# Substitutions in a minibinder against a bacterial pentapeptide repeat protein

The target was a bacterial pentapeptide repeat protein: MLKAGGNTGQRQGRETEAKPVFPPLRPMAAEAVEEEEISCVSGEGLAFAEASFDLSEFATVRLSGCKFKNCSFYRTSLVKVLIENCSFAGCRFEGGYWQNVFAEESKFTGCDFNETVFKDTVFRRCLLQYANLNGSVLRQVILDETRLTDSELSECKVQGLQLRAADLTGTNCFKTYFSGTDLTDTEIGGITLSKDFAELRGALITPYQAGGLVKLLGIKVQS

The starting design was a helical minibinder of 64 residues: MTKEELKAVLRKAIRDLKIVDRPLRSAEAKKLLEGDFKTADRIARIREPINAAIDRLRELLSEL

Co-folded model of the target and the binder:
Amino acid sequence: MLKAGGNTGQRQGRETEAKPVFPPLRPMAAEAVEEEEISCVSGEGLAFAEASFDLSEFATVRLSGCKFKNCSFYRTSLVKVLIENCSFAGCRFEGGYWQNVFAEESKFTGCDFNETVFKDTVFRRCLLQYANLNGSVLRQVILDETRLTDSELSECKVQGLQLRAADLTGTNCFKTYFSGTDLTDTEIGGITLSKDFAELRGALITPYQAGGLVKLLGIKVQS
Amino acid sequence: MTKEELKAVLRKAIRDLKIVDRPLRSAEAKKLLEGDFKTADRIARIREPINAAIDRLRELLSEL
């Protein structure tokens, strides 16, 4: 039987964005903050303030409706983690390692991700406004309907980055090279680049975006 | 073998595999931060079976 419904109107990049698949999970205890490894647990509606998870590992973890206010995740590993409807306001994730993380409808506003490695990670409908991702690695990362407005994204290493209805408005992208990246479905107004725009060499943009970019050089563009 | 004795064996196996994996993960991360994706990918391939074993051990432990 031939399948009629073509998907010709959709982007090729609908490869697996699947959430991690979990075995049965135990409830996460509020005292988990004292553990070196937090594994095979589901945290629902938990709240932590100014707690430290430094150097710990979250492995095979689901977090739903949790709030982490001004917590530290310094050099914390997240491996096979699902984050849904959570808030990490003011949290620090410096030097972290994220692999196979799916974050959805979650707030990372103002988080410090300095020199964090993101691998096989999805942010869907997330807020990373004012976040610091300087010096981070984005390898096989999807930003889907996700806002990074006025964030720091300088000196990053990028490969396999997919941007879908994303927003980089006002983002500092100095020395982050987007070669091979499709930026056509992304707001890039007011981004910071080096003077020669080397960061965009090999990236794909629209004619409309090109007009906005030359304004960064002081060129006036007639609309 | 009691259930608790089996759990102890599984927890130790997980701990031991993580000790092996930890320096490999650090090396992979360092190569990623340097932009050396080819070397990072080779390290990741070596780590894959280790992590798969940890996952299966965690699954069995969670069912006990």
């Amino acid at each position: 039987m031939l399948k009629a419904g073509g998907n010709t109107g959709q982007r090729q990049g609908r490869e697996t964005e699947a959430k991690p698949v979990f075995p049965p999970l135990r409830p996460m205890a509020a005292e988990a903050v004292e553990e070196e490894e937090i594994s095979c647990v589901s945290g629902e509606g938990l709240a932590f303030a100014e707690a430290s998870f430094d150097l710990s590992e979250f492995a095979t973890v689901r977090l739903s409706g949790c709030k982490f206010k001004n917590c530290s995740f310094y050099r914390t590993s997240l491996v096979k983690v699902l984050i849904e409807n959570c808030s990490f306001a003011g949290c620090r994730f410096e030097g972290g390692y994220w692999q196979n993380v799916f974050a959805e409808e979650s707030k990372f506003t103002g988080c410090d991700f300095n020199e964090t490695v993101f691998k096989d990670t999805v942010f869907r409908r997330c807020l990373l406004q004012y976040a610091n991702l300087n010096g981070s690695v984005l390898r096989q990362v999807i930003l889907d309907e996700t806002r990074l407005t006025d964030s720091e994204l300088s000196e990053c290493k990028v490969q396999g980055l997919q941007l879908r209805a994303a927003d980089l408005t006002g983002t500092n992208c100095f020395k982050t090279y987007f070669s091979g990246t499709d930026l056509t479905d992304t707001e890039i107004g007011g981004i910071t680049l080096s003077k020669d725009f080397a960061e965009l060499r090999g990236a794909l943009i629209t004619p409309y975006q090109a007009g906005g970019l030359v304004k960064l050089l002081g060129i006036k563009v007639q609309s | 073998m009691t259930k608790e004795e089996l759990k102890a064996v599984l927890r130790k196996a997980i701990r031991d595999l993580k000790i092996v994996d930890r320096p490999l993960r650090s090396a992979e991360a360092k190569k990623l931060l340097e932009g050396d994706f080819k070397t990072a990918d080779r390290i990741a391939r070596i780590r894959e079976p280790i992590n798969a074993a940890i996952d299966r051990l965690r699954e069995l432990l969670s069912e006990l």

The site lay mainly along the target's strands. At one end, the target's Glu37 and Glu57 formed salt bridges with the binder's Lys18, Arg25 and Arg58. Tyr97 occupied the middle, and beyond it the target's Val117 and Val137 offered nonpolar surface beside Lys119, Arg139 and Lys157.

All structures and effects were derived from computational predictions, and none was measured. Each step was compared with the parent, the best design up to that point.

## The valine patch and its basic rim

The first step, F37L, was predicted to give the target a looser partner. The binder's Phe37, in the second helix, had rested against the target's Arg139, Lys157, Val158 and Gln159, but the variant could not be placed with confidence. Leucine may have lacked the flat surface needed to cover these side chains.

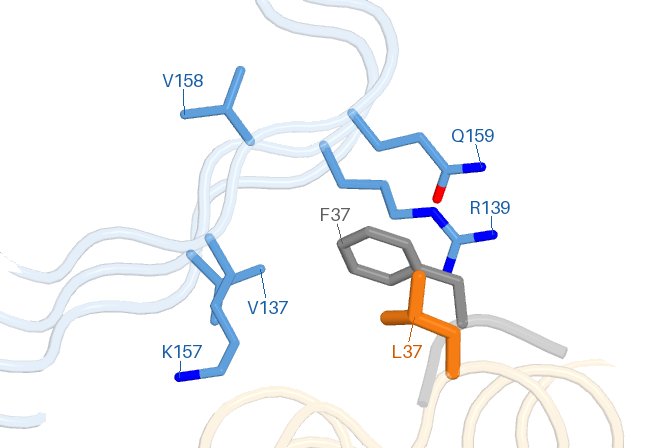
F37L near the target's Arg139, Lys157 and Gln159, with the old side chain gray, the new one orange and target residues blue. These views use one predicted model apiece and draw its polar contacts as dashes; the description keeps to bonds found in a majority of the models.

Together, E28M, L33R and F37M rendered the binder far less potent in the prediction, with no reliable binding arrangement. In the first helix, Glu28 had paired with the target's Lys119, while Leu33 had covered its Val117 and Val137. Because Phe37 changed too, no single substitution could be blamed.

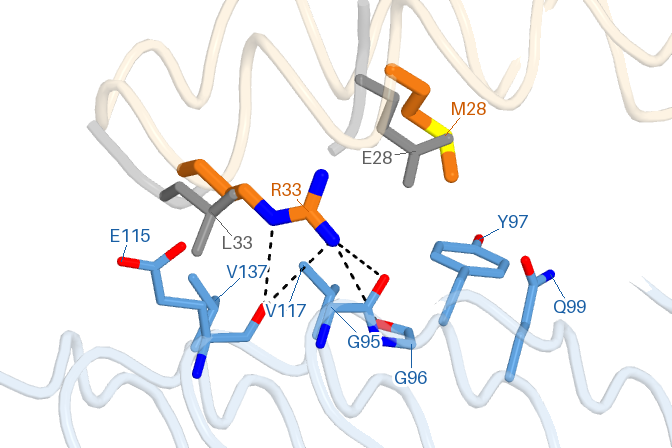
L33R and E28M near the target's Tyr97, Val117 and Val137.

## The second helix at the edge and middle of the site

With E59Y on the binder, predicted affinity increased. Glu59 had made no lasting contact, whereas the tyrosine lay against Pro23 in a target loop. Aromatic rings pair well with proline, which plausibly extended the interface. This variant became the parent.

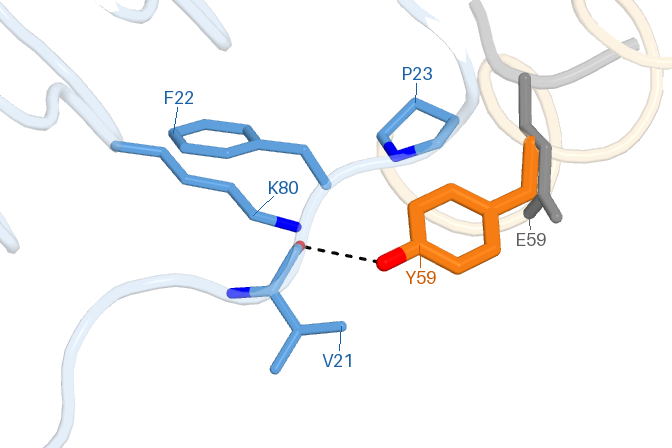
E59Y near the target's Phe22 and Pro23.

Engineering R47F into this parent was predicted to give a tighter partner, and it was carried forward. The binder's Arg47 had hydrogen-bonded to the target's Tyr97 and Gln99, but had also held a positive charge near Lys119. Phenylalanine only grazed Tyr97 and Lys119, suggesting that relief of repulsion mattered more than new packing. The binder's Glu28 also gained a hydrogen bond and packing with Tyr97, while Arg25 lost its bond to the target's Ser77 and Phe37 its contact with Val158.

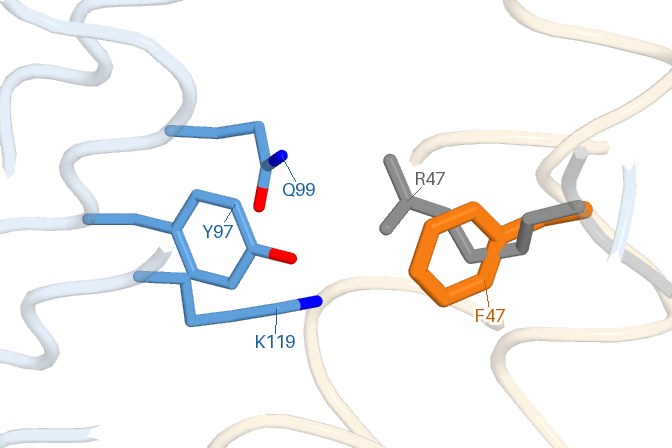
R47F near the target's Tyr97, Gln99 and Lys119.

## The Arg139 surface and neighbouring Gln99

F37W left the binder's predicted potency about the same, and the parent was retained. Tryptophan preserved contact with the target's Val137, Arg139 and Lys157, though not Gln159. A larger aromatic ring apparently served much as phenylalanine had.

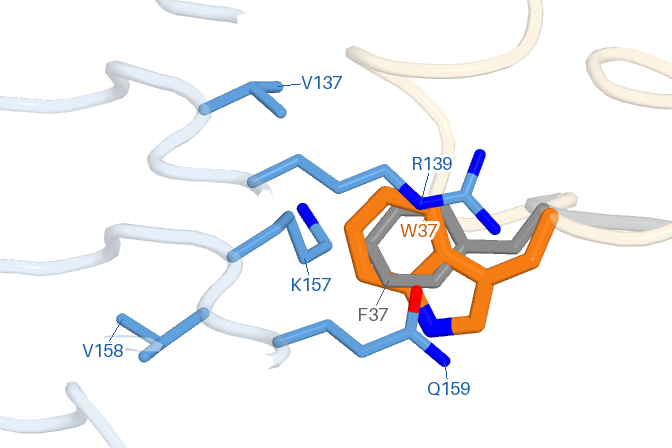
F37W near the target's Val137, Arg139 and Lys157.

For variant F37N, computed affinity decreased. Asparagine touched and hydrogen-bonded to the target's Arg139, but gave up Val137, Lys157 and Gln159. The polar bond seemingly could not replace the ring's broad coverage.

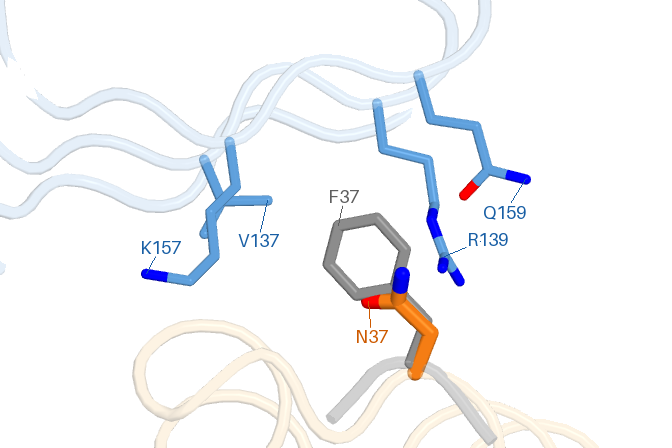
F37N near the target's Arg139, Lys157 and Gln159.

With N51Q, the target was expected to find an essentially unchanged partner. The binder's Asn51, in the second helix, had no persistent contact, and the longer glutamine reached a hydrogen bond with the target's Gln99. That bond may merely have replaced bonds to water. The substitution was not kept.

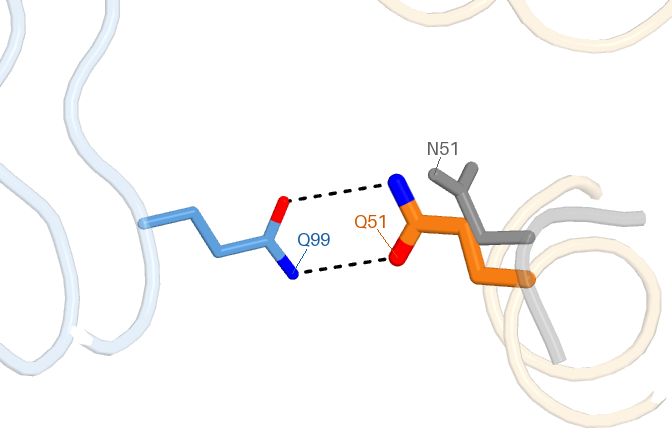
N51Q near the target's Gln99.

F37S rendered the binder less potent in the model. Serine only brushed the target's Arg139 and left the rest of phenylalanine's footprint uncovered, consistent with a need for a large ring here.

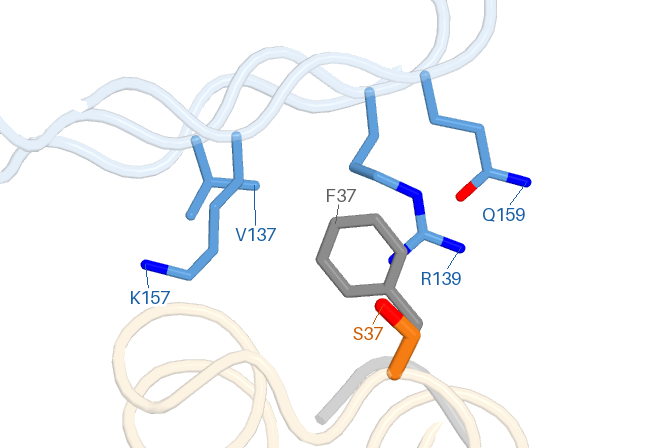
F37S near the target's Val137, Arg139 and Lys157.

## Around Lys119 and Val137

For variant L32F, predicted affinity fell sharply. The binder's Leu32, in the first helix, had nestled among the target's Lys119, Val137 and Arg139, whereas the variant found no dependable placement. Since both side chains are hydrophobic, this position probably demanded a particular size and shape.

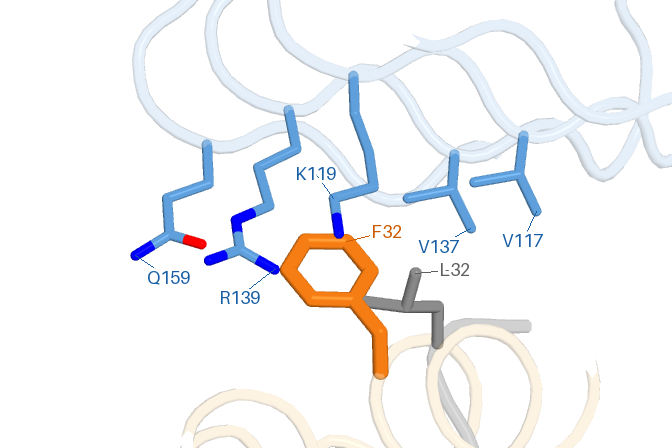
L32F near the target's Lys119, Val137 and Arg139.

Introducing E28Y was predicted to give a looser partner. Tyrosine still lay against the target's Tyr97 and Lys119, but lacked glutamate's hydrogen bond to the former and salt bridge to the latter. Elsewhere, the binder's Arg22 gained salt bridges to the target's Glu37 and Glu57, and Arg25 met its Val79. These gains apparently did not offset the loss of the carboxylate.

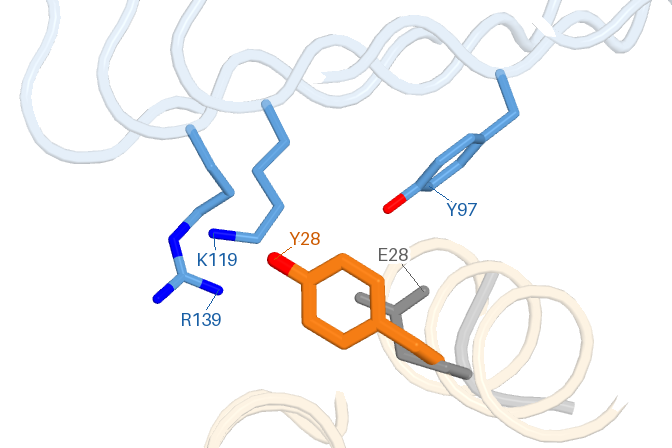
E28Y near the target's Tyr97 and Lys119.

The combination of L33P, D41S and P49I rendered the binder far less potent by prediction, and its position on the target became uncertain. Leu33 had contacted the target's Glu115, Val117 and Val137, Asp41 had paired with its Arg139, and Pro49 had no regular partner. Proline could have distorted the first helix and serine could not form the salt bridge, but these effects were not separated.

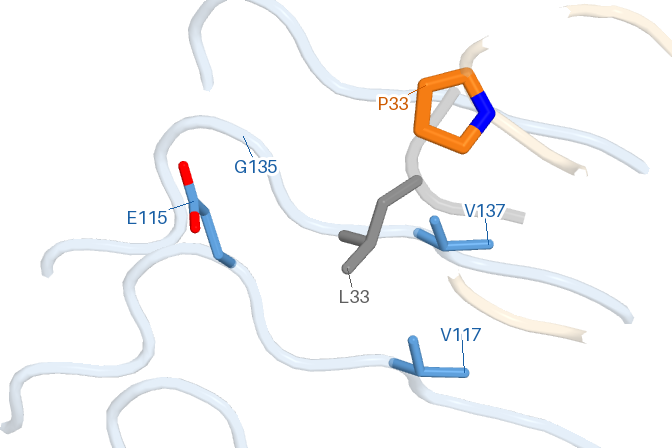
L33P, laid onto the parent's pose, near the target's Glu115, Val117 and Val137.

With R45Y on the binder, computed affinity roughly matched that of the parent, which was retained. Neither side chain at this position in the second helix engaged the target consistently, in keeping with the neutral result.

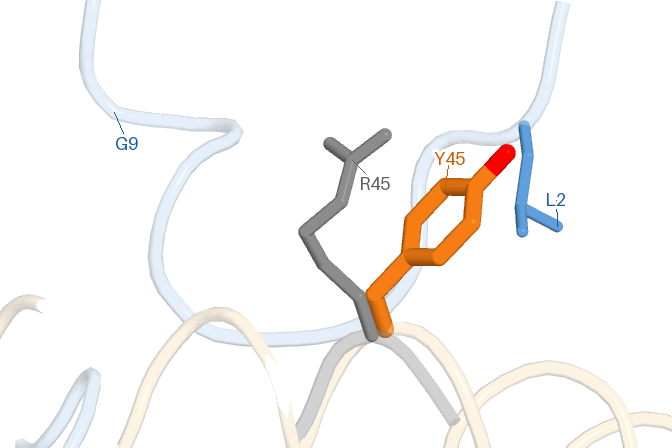
R45Y with the target's Leu2 and Gly9.

Engineering in L32K was predicted to give a far looser partner, again without a trustworthy placement. Lysine would have put a positive charge where leucine had sat between the target's Lys119 and Arg139. Together with L32F, this suggested that both shape and nonpolar character mattered.

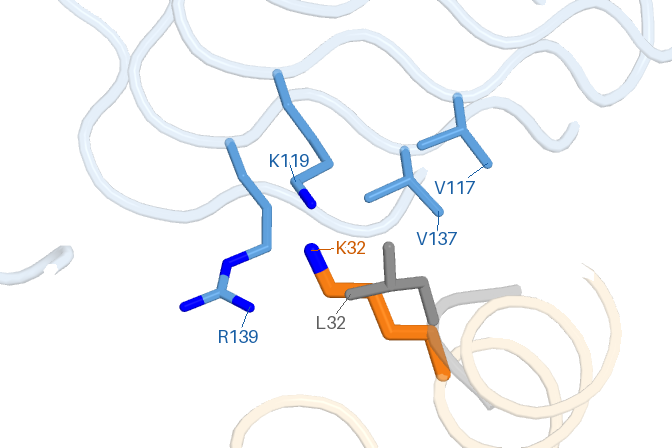
L32K, laid onto the parent's pose, near the target's Lys119, Val137 and Arg139.

## Along the second helix to the Arg26 loop

R45L, F47E and S62Q together rendered the binder more potent in the prediction, and this variant became the parent. Unlike Ser62, the binder's Gln62 reached the target, hydrogen-bonding to Arg26 and lying against it and Cys40. Neither Leu45 nor Glu47 held a stable contact, although an acid at 47 may have suited the nearby target Lys119, as the original arginine had not.

The binder's Glu48 also gained a salt bridge to Lys119, Arg22 paired with the target's Glu57, and Arg58 met its Ser39. The benefit could not be assigned to any one substitution.

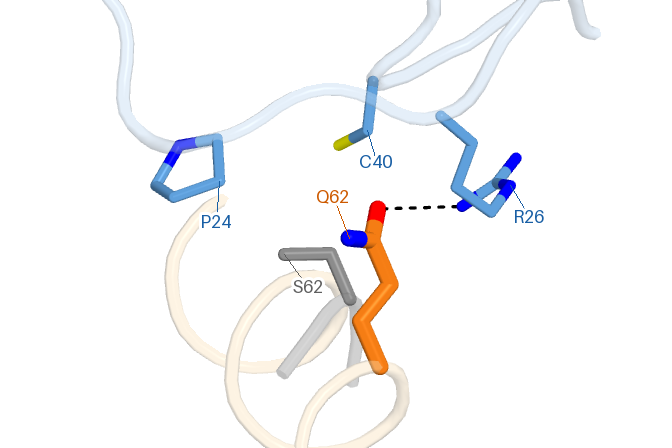
S62Q near the target's Pro24, Arg26 and Cys40.

## Tyr97 and the surrounding charges

For variant E28A, predicted affinity decreased. Alanine lost all of glutamate's interactions with the target's Tyr97 and Lys119, and the binder's Leu32 lost contact with Arg139. As with E28Y, the result pointed to the value of the carboxylate.

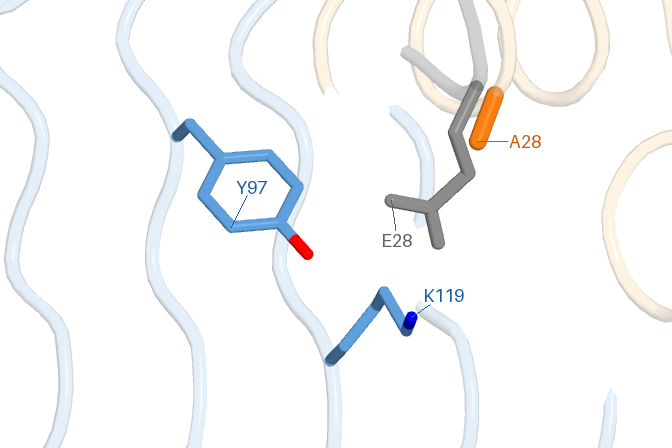
E28A near the target's Tyr97 and Lys119.

With R22K, R25Y and F37Y combined, the target was expected to find a far looser partner, and no confident arrangement emerged. Both binder arginines had formed salt bridges with the target's Glu57, Arg25 had also leaned on Tyr97, and Phe37 had covered the Arg139 surface. Tyrosine at 25 could not preserve a salt bridge, but individual effects remained unresolved, including that of tyrosine at 37.

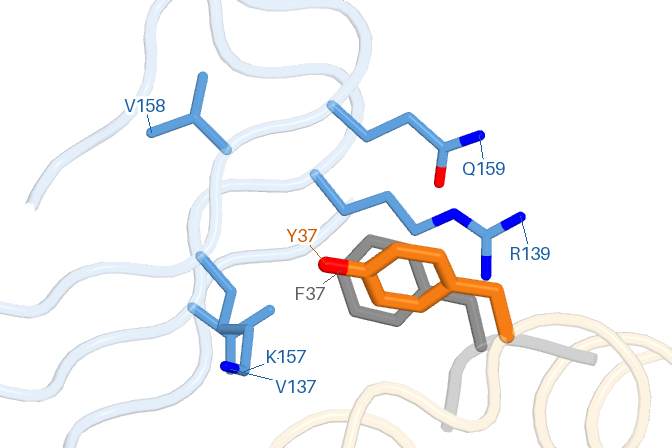
F37Y near the target's Val137, Arg139 and Lys157.

## What the predictions favored

The best design overall carried R45L, R47E, E59Y and S62Q relative to the start. It had a confidently modelled interface and was predicted to bind far better: MTKEELKAVLRKAIRDLKIVDRPLRSAEAKKLLEGDFKTADRIALIEEPINAAIDRLRYLLQEL

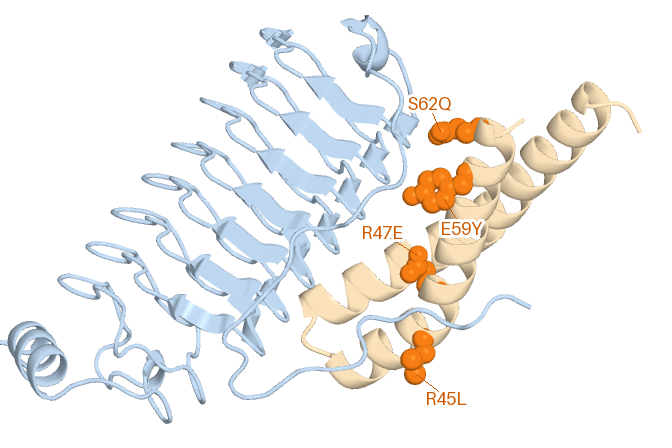
The final complex, with the target pale blue, the binder pale orange and side chains that differ from the start as orange spheres.

The predictions favored three features in the binder's core interface: leucine at 32 against the target's Val137, a large aromatic ring at 37 (phenylalanine or tryptophan) over Arg139 and Lys157, and glutamate at 28 linking Tyr97 and Lys119. The binder's Leu33 covered the valines and Asp41 paired with Arg139, though neither was changed alone.

Around this core, the model paired basic binder residues at 18, 22, 25 and 58 with the target's Glu37 and Glu57, and the binder's Glu48 with Lys119. At the edge, it favored tyrosine at 59 against the target's Pro23 and, less certainly, glutamine at 62 against Arg26.

The predictions argued against a bulky ring or positive charge at binder position 32, smaller nonaromatic side chains at 37, loss of the acid at 28, and arginine at 47 near the target's Lys119.